Mutating an antibody Fv against a PfkB domain protein

The starting design was an antibody Fv modelled with its heavy chain (HC) against a loop and nearby helix of the target, and its light chain (LC) across a stretch of strand and another helix. The target was a carbohydrate kinase PfkB domain-containing protein from Aureicoccus marinus, possibly just one domain of it. All structures and effects on binding here were computed, not measured.

Target sequence: MGLDFIEKHIDAIDLVFLSGKEEMLADLQALSTSKHTLLVPTLGAQGSLAFYENKMYKQEALEVETIVDSTGCGDAFQAAFCLEWIGSKDIQNSLYAGALAAQKVLGYMGGVNTDF

Starting Fv: VH: DVQLQESGPSLVKPSQTLSLTCSVTGDTRNIPYWSWIRKFPGNRLEYMGYVQNTGNAYYNPSLKSRISITRDTSKNQYYLDLNSVTTEDTATYYCANNNLDYWGQGTLVTVSA VL: DIVLTQSPATLSVTPGNSVSLSCRASQSVFLDIHWYQQKSHESPRLLIKYASQLESGIPSRFRGRGRGTRFRLSINSVETEDFGMYFCQQDFYRPSTFGGGTKLEIK

The predicted pose of the binder on its target:
Amino acid sequence: MGLDFIEKHIDAIDLVFLSGKEEMLADLQALSTSKHTLLVPTLGAQGSLAFYENKMYKQEALEVETIVDSTGCGDAFQAAFCLEWIGSKDIQNSLYAGALAAQKVLGYMGGVNTDF
Amino acid sequence: DVQLQESGPSLVKPSQTLSLTCSVTGDTRNIPYWSWIRKFPGNRLEYMGYVQNTGNAYYNPSLKSRISITRDTSKNQYYLDLNSVTTEDTATYYCANNNLDYWGQGTLVTVSA
Amino acid sequence: DIVLTQSPATLSVTPGNSVSLSCRASQSVFLDIHWYQQKSHESPRLLIKYASQLESGIPSRFRGRGRGTRFRLSINSVETEDFGMYFCQQDFYRPSTFGGGTKLEIK
Repeated sequence: MGLDFIEKHIDAIDLVFLSGKEEMLADLQALSTSKHTLLVPTLGAQGSLAFYENKMYKQEALEVETIVDSTGCGDAFQAAFCLEWIGSKDIQNSLYAGALAAQKVLGYMGGVNTDF
Repeated sequence: DVQLQESGPSLVKPSQTLSLTCSVTGDTRNIPYWSWIRKFPGNRLEYMGYVQNTGNAYYNPSLKSRISITRDTSKNQYYLDLNSVTTEDTATYYCANNNLDYWGQGTLVTVSA
Repeated sequence: DIVLTQSPATLSVTPGNSVSLSCRASQSVFLDIHWYQQKSHESPRLLIKYASQLESGIPSRFRGRGRGTRFRLSINSVETEDFGMYFCQQDFYRPSTFGGGTKLEIK
């Protein structure tokens, strides 16, 4: 399995974020059998998945009117996922939070940081 | 702990627009979008599309020229409009949440002259 | 679109016996198969998500398995409340599609 991934450790759980491909999903699910590993592959337009304790969770990509630039979508997804995870420990809600953050980045024109 | 209920006419004439309302009650936090599904005579189910709480929608390509799914978040209501119906649109119409684990009771719409 | 073929179309069983229902996809949908029960005059009821993940409140006599293109729903010791239609659904490729259903009826 060749991959670029980012690992975070939160409350004794290793969160692993990576750009996923369909052919790696079975391996990712098998790697999730540990109670301490939460694997979160993103699939671009197909959305995102999470694997934990051999279970799969899915979040479809949320619709945007116009895709301006995908730069920063992965970072926004990961940050929002982690914030929700810290608060709720709910995998499905964390996927949704990540998808919302990615949706906002995809629709943002010009890459300007004036809306903070 | 979400309840959904479809409402609208049970009979629509060919070439008219079929318009249905889904009324939602209960805890809708963390439900990102709402779906419409229909079941034809003969037990064939078709996923029609969804609308996000933001107003963005996805439509099954087989319906894209005829379908509109919209919402009014202040009323927790979600709307299906299907234009230019034919007798082949006769079906039971359901609304559901994104995970399809909460469904309305369904409403039979007959398209007949 | 992904075609899901369910077999058999009708399955007759005496309560207490076990059954297995088949769902075959026209191409791999990985684990993204969900199973629903629909009794007469009721809405569909989600039983199993992602091939094998039993929904809360669903009796443990229901079990799903499979991956890729071939999936099965098993019911151990069928009870009278289990009779009705069973549908599989894939949600891996858009548009999401459903199988044609299996009618489970009393023998």

Numbering is sequential along each chain, not by an antibody scheme. Binder residues carry HC or LC, and unlabelled residues are the target's. Each candidate was built on the current lead, the best design up to that point, and compared with it.

The first candidate was HC N30T+Q52L. HC Asn30 in CDR-H1 had rested on Asn93, while HC Gln52 in CDR-H2 lay against Leu62 and Glu63 and hydrogen-bonded to the Glu63 backbone. Here the mutations lowered predicted binding sharply. No reliable pose emerged. Leucine cannot make glutamine's side-chain hydrogen bonds, which may have mattered, but the two mutations were not separated.

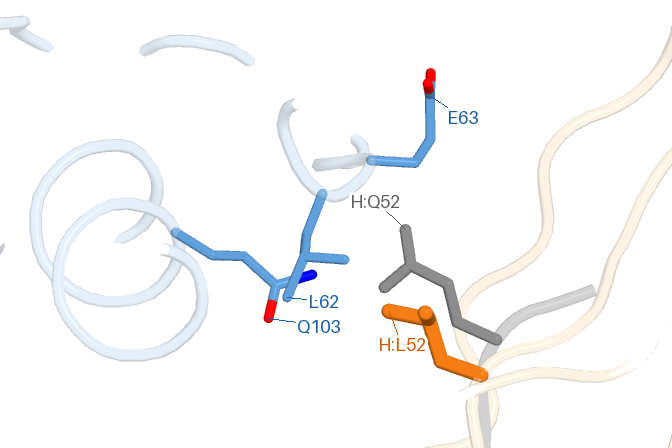
HC Q52L beside Leu62, Glu63 and Gln103, with the old side chain in gray, the new one in orange and target residues in blue. These views use one predicted model apiece and draw its polar contacts as dashes; the text goes by what most predictions agree on, which may be fewer bonds.

Next came HC Y33R + LC Y50L. HC Tyr33 had only grazed Glu60 and Leu62, whereas LC Tyr50 in CDR-L2 lay along strand residues Met56, Tyr57 and Lys58 and hydrogen-bonded to the Lys58 backbone. The predicted outcome was a steep decline, and the complex could not be modelled with confidence. Losing the better-connected LC tyrosine is a plausible cause, though the arginine could have contributed.

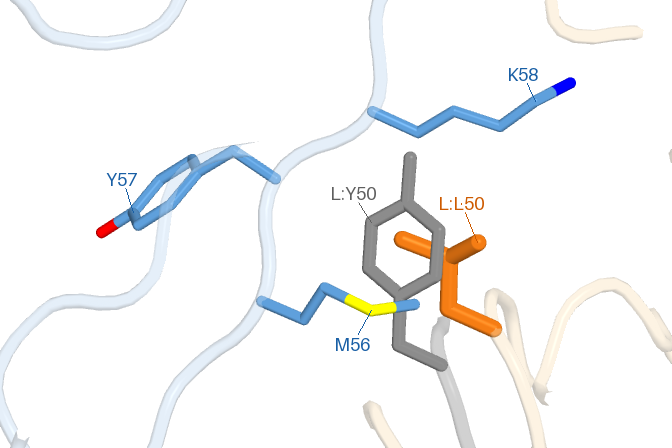
LC Y50L with Met56, Tyr57 and Lys58.

LC Y93R replaced a CDR-L3 tyrosine that just brushed Glu22 and Gln46. With it present, the binder's hold was predicted to tighten. LC Arg93 formed a salt bridge with Glu22, although HC Tyr58 lost its contact with Glu63. Giving an exposed carboxylate a positive partner probably explains the gain. This became the current lead.

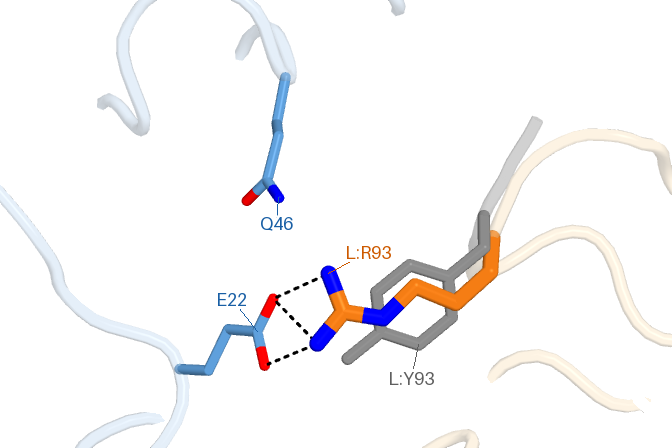
LC Y93R with Glu22 and Gln46.

LC D91S changed an aspartate that bonded to Lys58 through both its backbone and a salt bridge, but also sat near the like-charged Glu60. This candidate was expected to stick about as well as the current lead, and was not kept. The serine hardly reached either residue. LC Tyr50 also lost its bond to the Lys58 backbone, and LC Arg94 its salt bridge with Glu60. Relief from repulsion may have offset those losses.

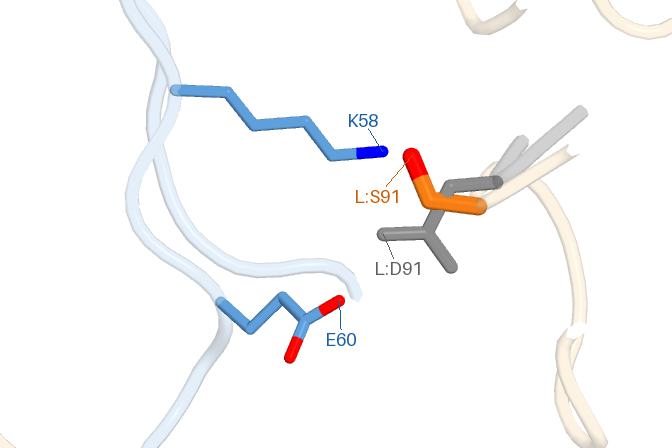
LC D91S with Lys58 and Glu60.

Another candidate combined HC N56G + LC D32N+Y50W. HC Asn56 had touched Glu63 and bonded to its backbone, LC Asp32 had paired with Lys58, and LC Tyr50 had lain on the strand. Here predicted binding fell a long way, leaving no trustworthy pose. A lost side chain, a lost charge and a bulkier ring arrived together, so none can be singled out.

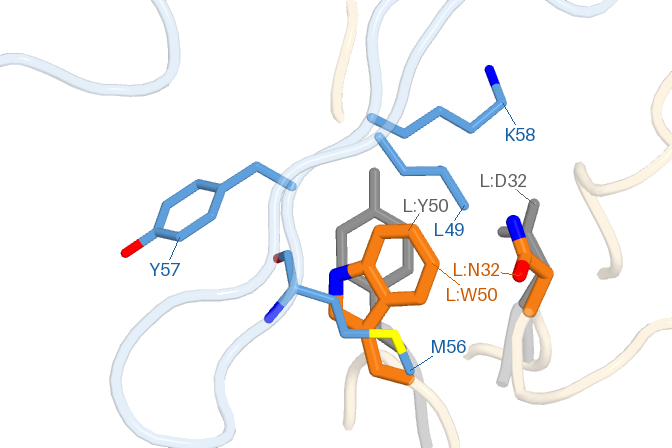
LC Y50W and D32N with Leu49, Met56, Tyr57 and Lys58.

HC Q52Y altered only the glutamine lying against Leu62 and Glu63. The computed result was a large drop in binding, with no dependable pose. This time the position itself was clearly responsible. Taken with the leucine candidate, it suggests that a slim, flexible polar side chain suits this spot better than a greasy or bulky one.

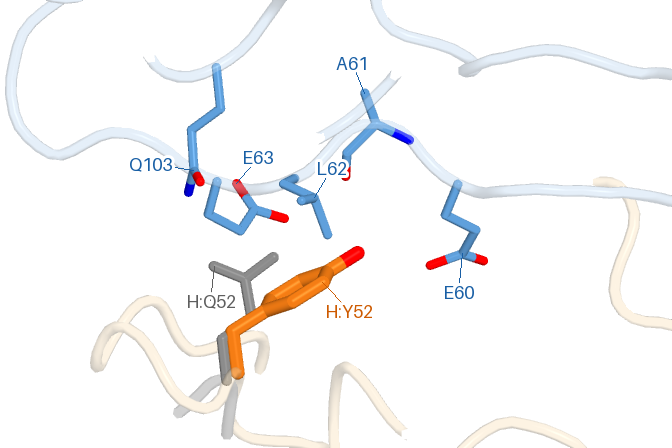
HC Q52Y, laid onto the earlier design's pose, with Glu60, Ala61, Leu62, Glu63 and Gln103.

In HC P32L+N56T + LC F30S, the outgoing residues were HC Pro32 on Tyr96, HC Asn56 on Glu63, and LC Phe30 in CDR-L1, which covered Leu25, Ala26, Phe51 and Met56. With these mutations the hold was predicted to loosen greatly, and the model found no convincing placement. Serine could hardly cover that hydrophobic patch, but the HC mutations may share the blame.

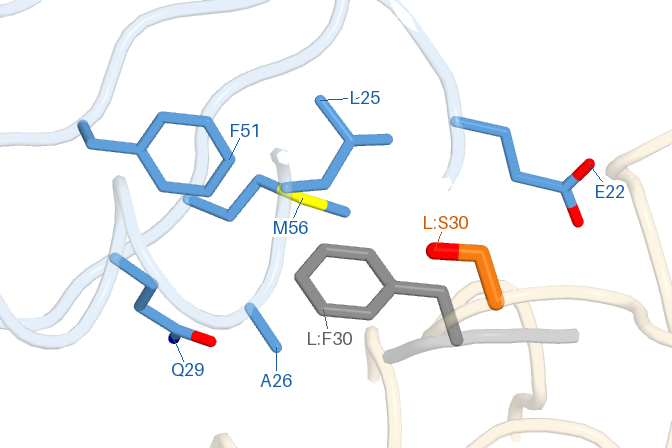
LC F30S with Glu22, Leu25, Ala26, Gln29, Phe51 and Met56.

LC F30W+Y50L changed both the phenylalanine on that patch and the tyrosine on Met56 and Lys58. This candidate was predicted to stick far worse than the current lead, and its pose was unresolved. Tryptophan might have been too large, but LC Y50L had already appeared in one steep decline, so the evidence against it is weak.

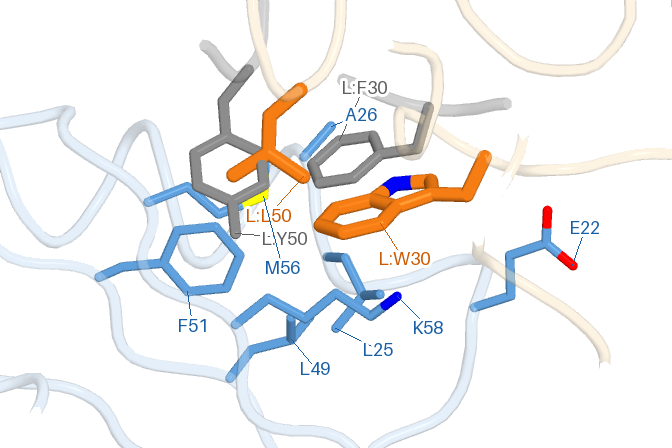
LC F30W and Y50L with Glu22, Leu25, Ala26, Leu49, Phe51, Met56 and Lys58.

Then came LC Q53P+D91Y+R93G. LC Gln53 had touched Lys55 and bonded to the Met56 backbone, LC Asp91 had held Lys58, and LC Arg93 had paired with Glu22. Here modelled binding dropped heavily, and no credible complex formed. Several polar links were probably removed at once, and proline and glycine could also have disturbed the loops.

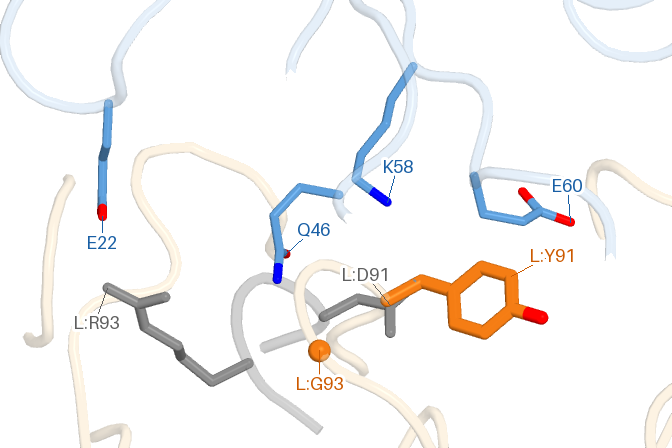
LC D91Y and R93G with Glu22, Gln46, Lys58 and Glu60.

LC L31M+Y50A replaced a leucine resting on Met56 along with the tyrosine on the strand. The predicted outcome was a decline. LC Met31 kept Met56 and also reached Gln29, while LC Ala50 touched Met56 but lost Lys58 and the backbone hydrogen bond. The missing tyrosine contacts seem the likelier cause, although neither mutation was tried alone.

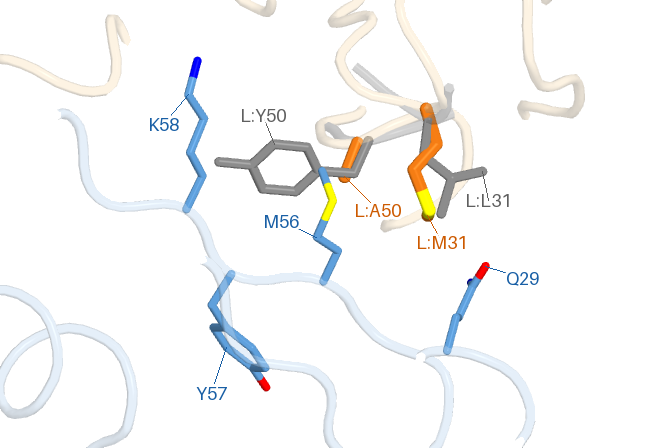
LC Y50A and L31M with Gln29, Met56, Tyr57 and Lys58.

LC F92E swapped out a CDR-L3 phenylalanine that lay against Glu22. With the glutamate in place, the hold was expected to loosen. Its negative charge sat next to Glu22, the LC Arg93 salt bridge disappeared, and LC Phe30 came off Phe51. Repulsion and the loss of the ring apparently unsettled the neighbouring contacts too.

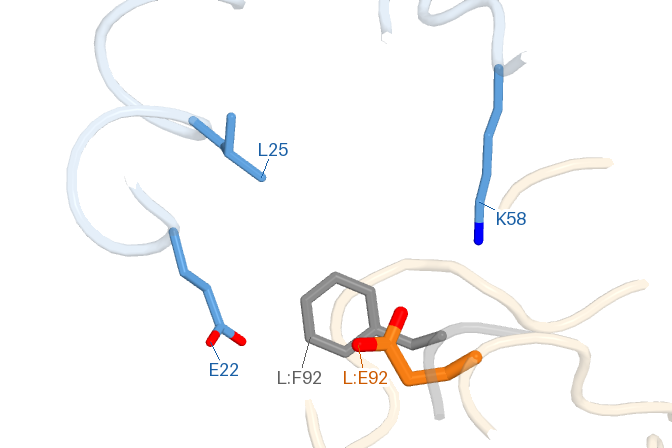
LC F92E with Glu22, Leu25 and Lys58.

HC Y58N + LC F92W changed that same phenylalanine, plus an HC tyrosine that no longer had a steady contact. This candidate was predicted to stick better than the current lead and replaced it. LC Trp92 kept Glu22 and extended to Leu25 and Leu49, while HC Asn58 only skimmed Glu63. The larger ring plausibly helped by covering more hydrophobic surface, but its share was not isolated.

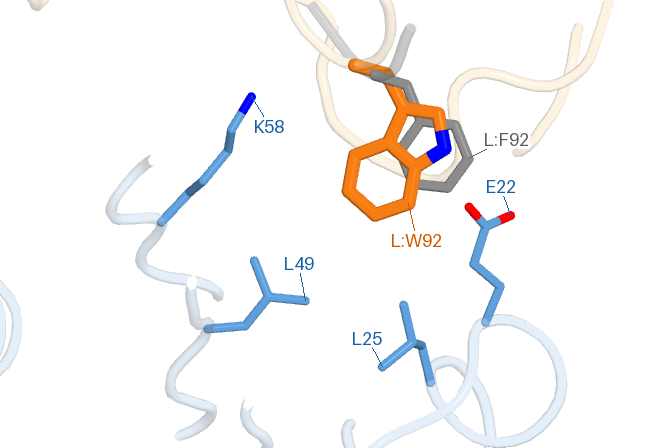
LC F92W with Glu22, Leu25, Leu49 and Lys58.

HC Y50Q replaced the CDR-H2 tyrosine that hydrogen-bonded to Glu63. Here predicted binding stayed about level. The glutamine bonded to Glu60 instead, apparently an even trade between acidic partners, and the mutation was not carried forward.

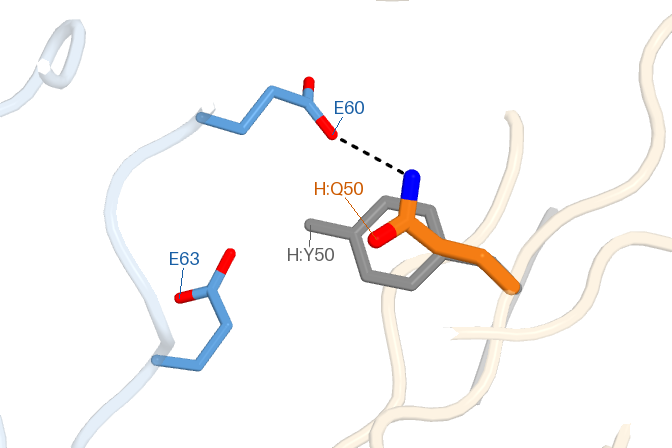
HC Y50Q with Glu60 and Glu63.

The next candidate was HC P32N + LC L31A+D32A. HC Pro32 had sat on Tyr96, LC Leu31 on Met56, and LC Asp32 in a salt bridge with Lys58. The computed outcome was an improvement, making this the current lead. HC Asn32 stayed on Tyr96 and hydrogen-bonded to Asn93. HC Asn30 went from touching Asn93 to bonding with it, and HC Tyr33 settled on Tyr96. HC Tyr50 switched from Glu63 to Glu60, and HC Gln52 gave up its bond to the Glu63 backbone. LC Ala31 scarcely met Met56, and LC Ala32 had no steady contact. A better HC fit on the helix may explain the gain, whether it came from the asparagine or from room made by the alanines. Either way, the LC Asp32 salt bridge was dispensable in this combination.

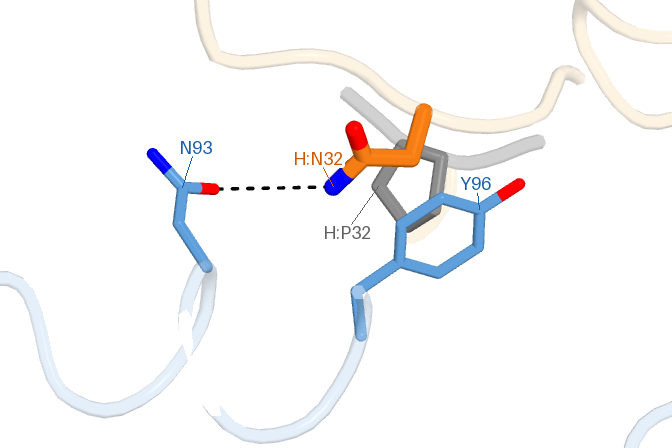
HC P32N with Asn93 and Tyr96, the old binder laid onto the new pose.

HC Y33R + LC Y50L+R94F replaced the tyrosine now on Tyr96, the tyrosine on the strand, and LC Arg94, which paired with Glu60 and Glu63 and bonded to the Ala61 backbone. With these in place, the hold was predicted to loosen severely. The pose shifted: HC Arg33 bonded to Gln59, LC Leu50 lay on Lys55 and Met56, and LC Phe94 found no steady partner. HC Asn32 left Tyr96 for Asp90 and Gln92, HC Gln52 moved from Leu62 to Tyr96, and HC Asn30 lost its bond to Asn93. The new contacts presumably could not make up for losing anchors on the helix, strand and loop together.

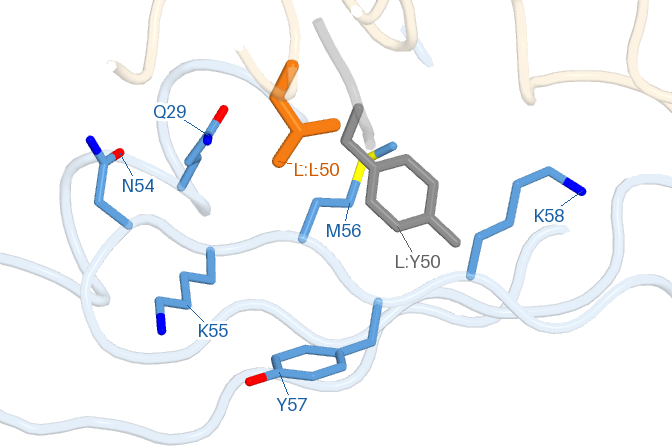
LC Y50L with Gln29, Asn54, Lys55, Met56, Tyr57 and Lys58.

The best design overall therefore carried HC P32N+Y58N + LC L31A+D32A+F92W+Y93R. It was predicted to bind far better than the start, with a confidently modelled interface.

Final Fv: VH: DVQLQESGPSLVKPSQTLSLTCSVTGDTRNINYWSWIRKFPGNRLEYMGYVQNTGNANYNPSLKSRISITRDTSKNQYYLDLNSVTTEDTATYYCANNNLDYWGQGTLVTVSA VL: DIVLTQSPATLSVTPGNSVSLSCRASQSVFAAIHWYQQKSHESPRLLIKYASQLESGIPSRFRGRGRGTRFRLSINSVETEDFGMYFCQQDWRRPSTFGGGTKLEIK

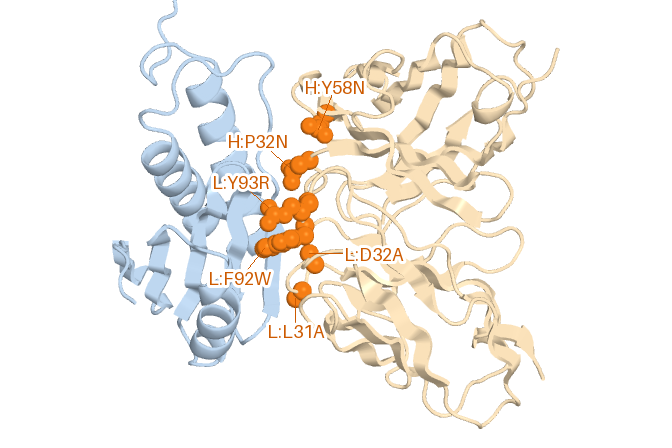
The whole final complex, with the target in pale blue, the binder in pale orange and side chains that differ from the start as orange spheres.

For this target, the predictions favor positive charge facing the acidic residues, with LC Arg93 at Glu22 and LC Arg94 at Glu60 and Glu63. They favor aromatics over the hydrophobic surface, with LC Phe30 on Leu25, Ala26, Phe51 and Met56, and LC Trp92 on Leu25 and Leu49. LC Tyr50 along Met56 to Lys58 looks worth keeping, since every candidate that replaced it fared worse, though always alongside other mutations. On the HC side they favor polar amides, with HC Asn30 and HC Asn32 bonding to Asn93, HC Gln52 to Tyr96 and Gln103, and HC Asn58 to Glu63, while HC Tyr33 rests on Tyr96. HC position 50 accepted tyrosine or glutamine, LC position 91 aspartate or serine, and LC positions 31 and 32 could be small. The predictions argue against an acid at LC position 92 beside Glu22, a bulky ring at HC position 52, and removing several anchoring side chains at once.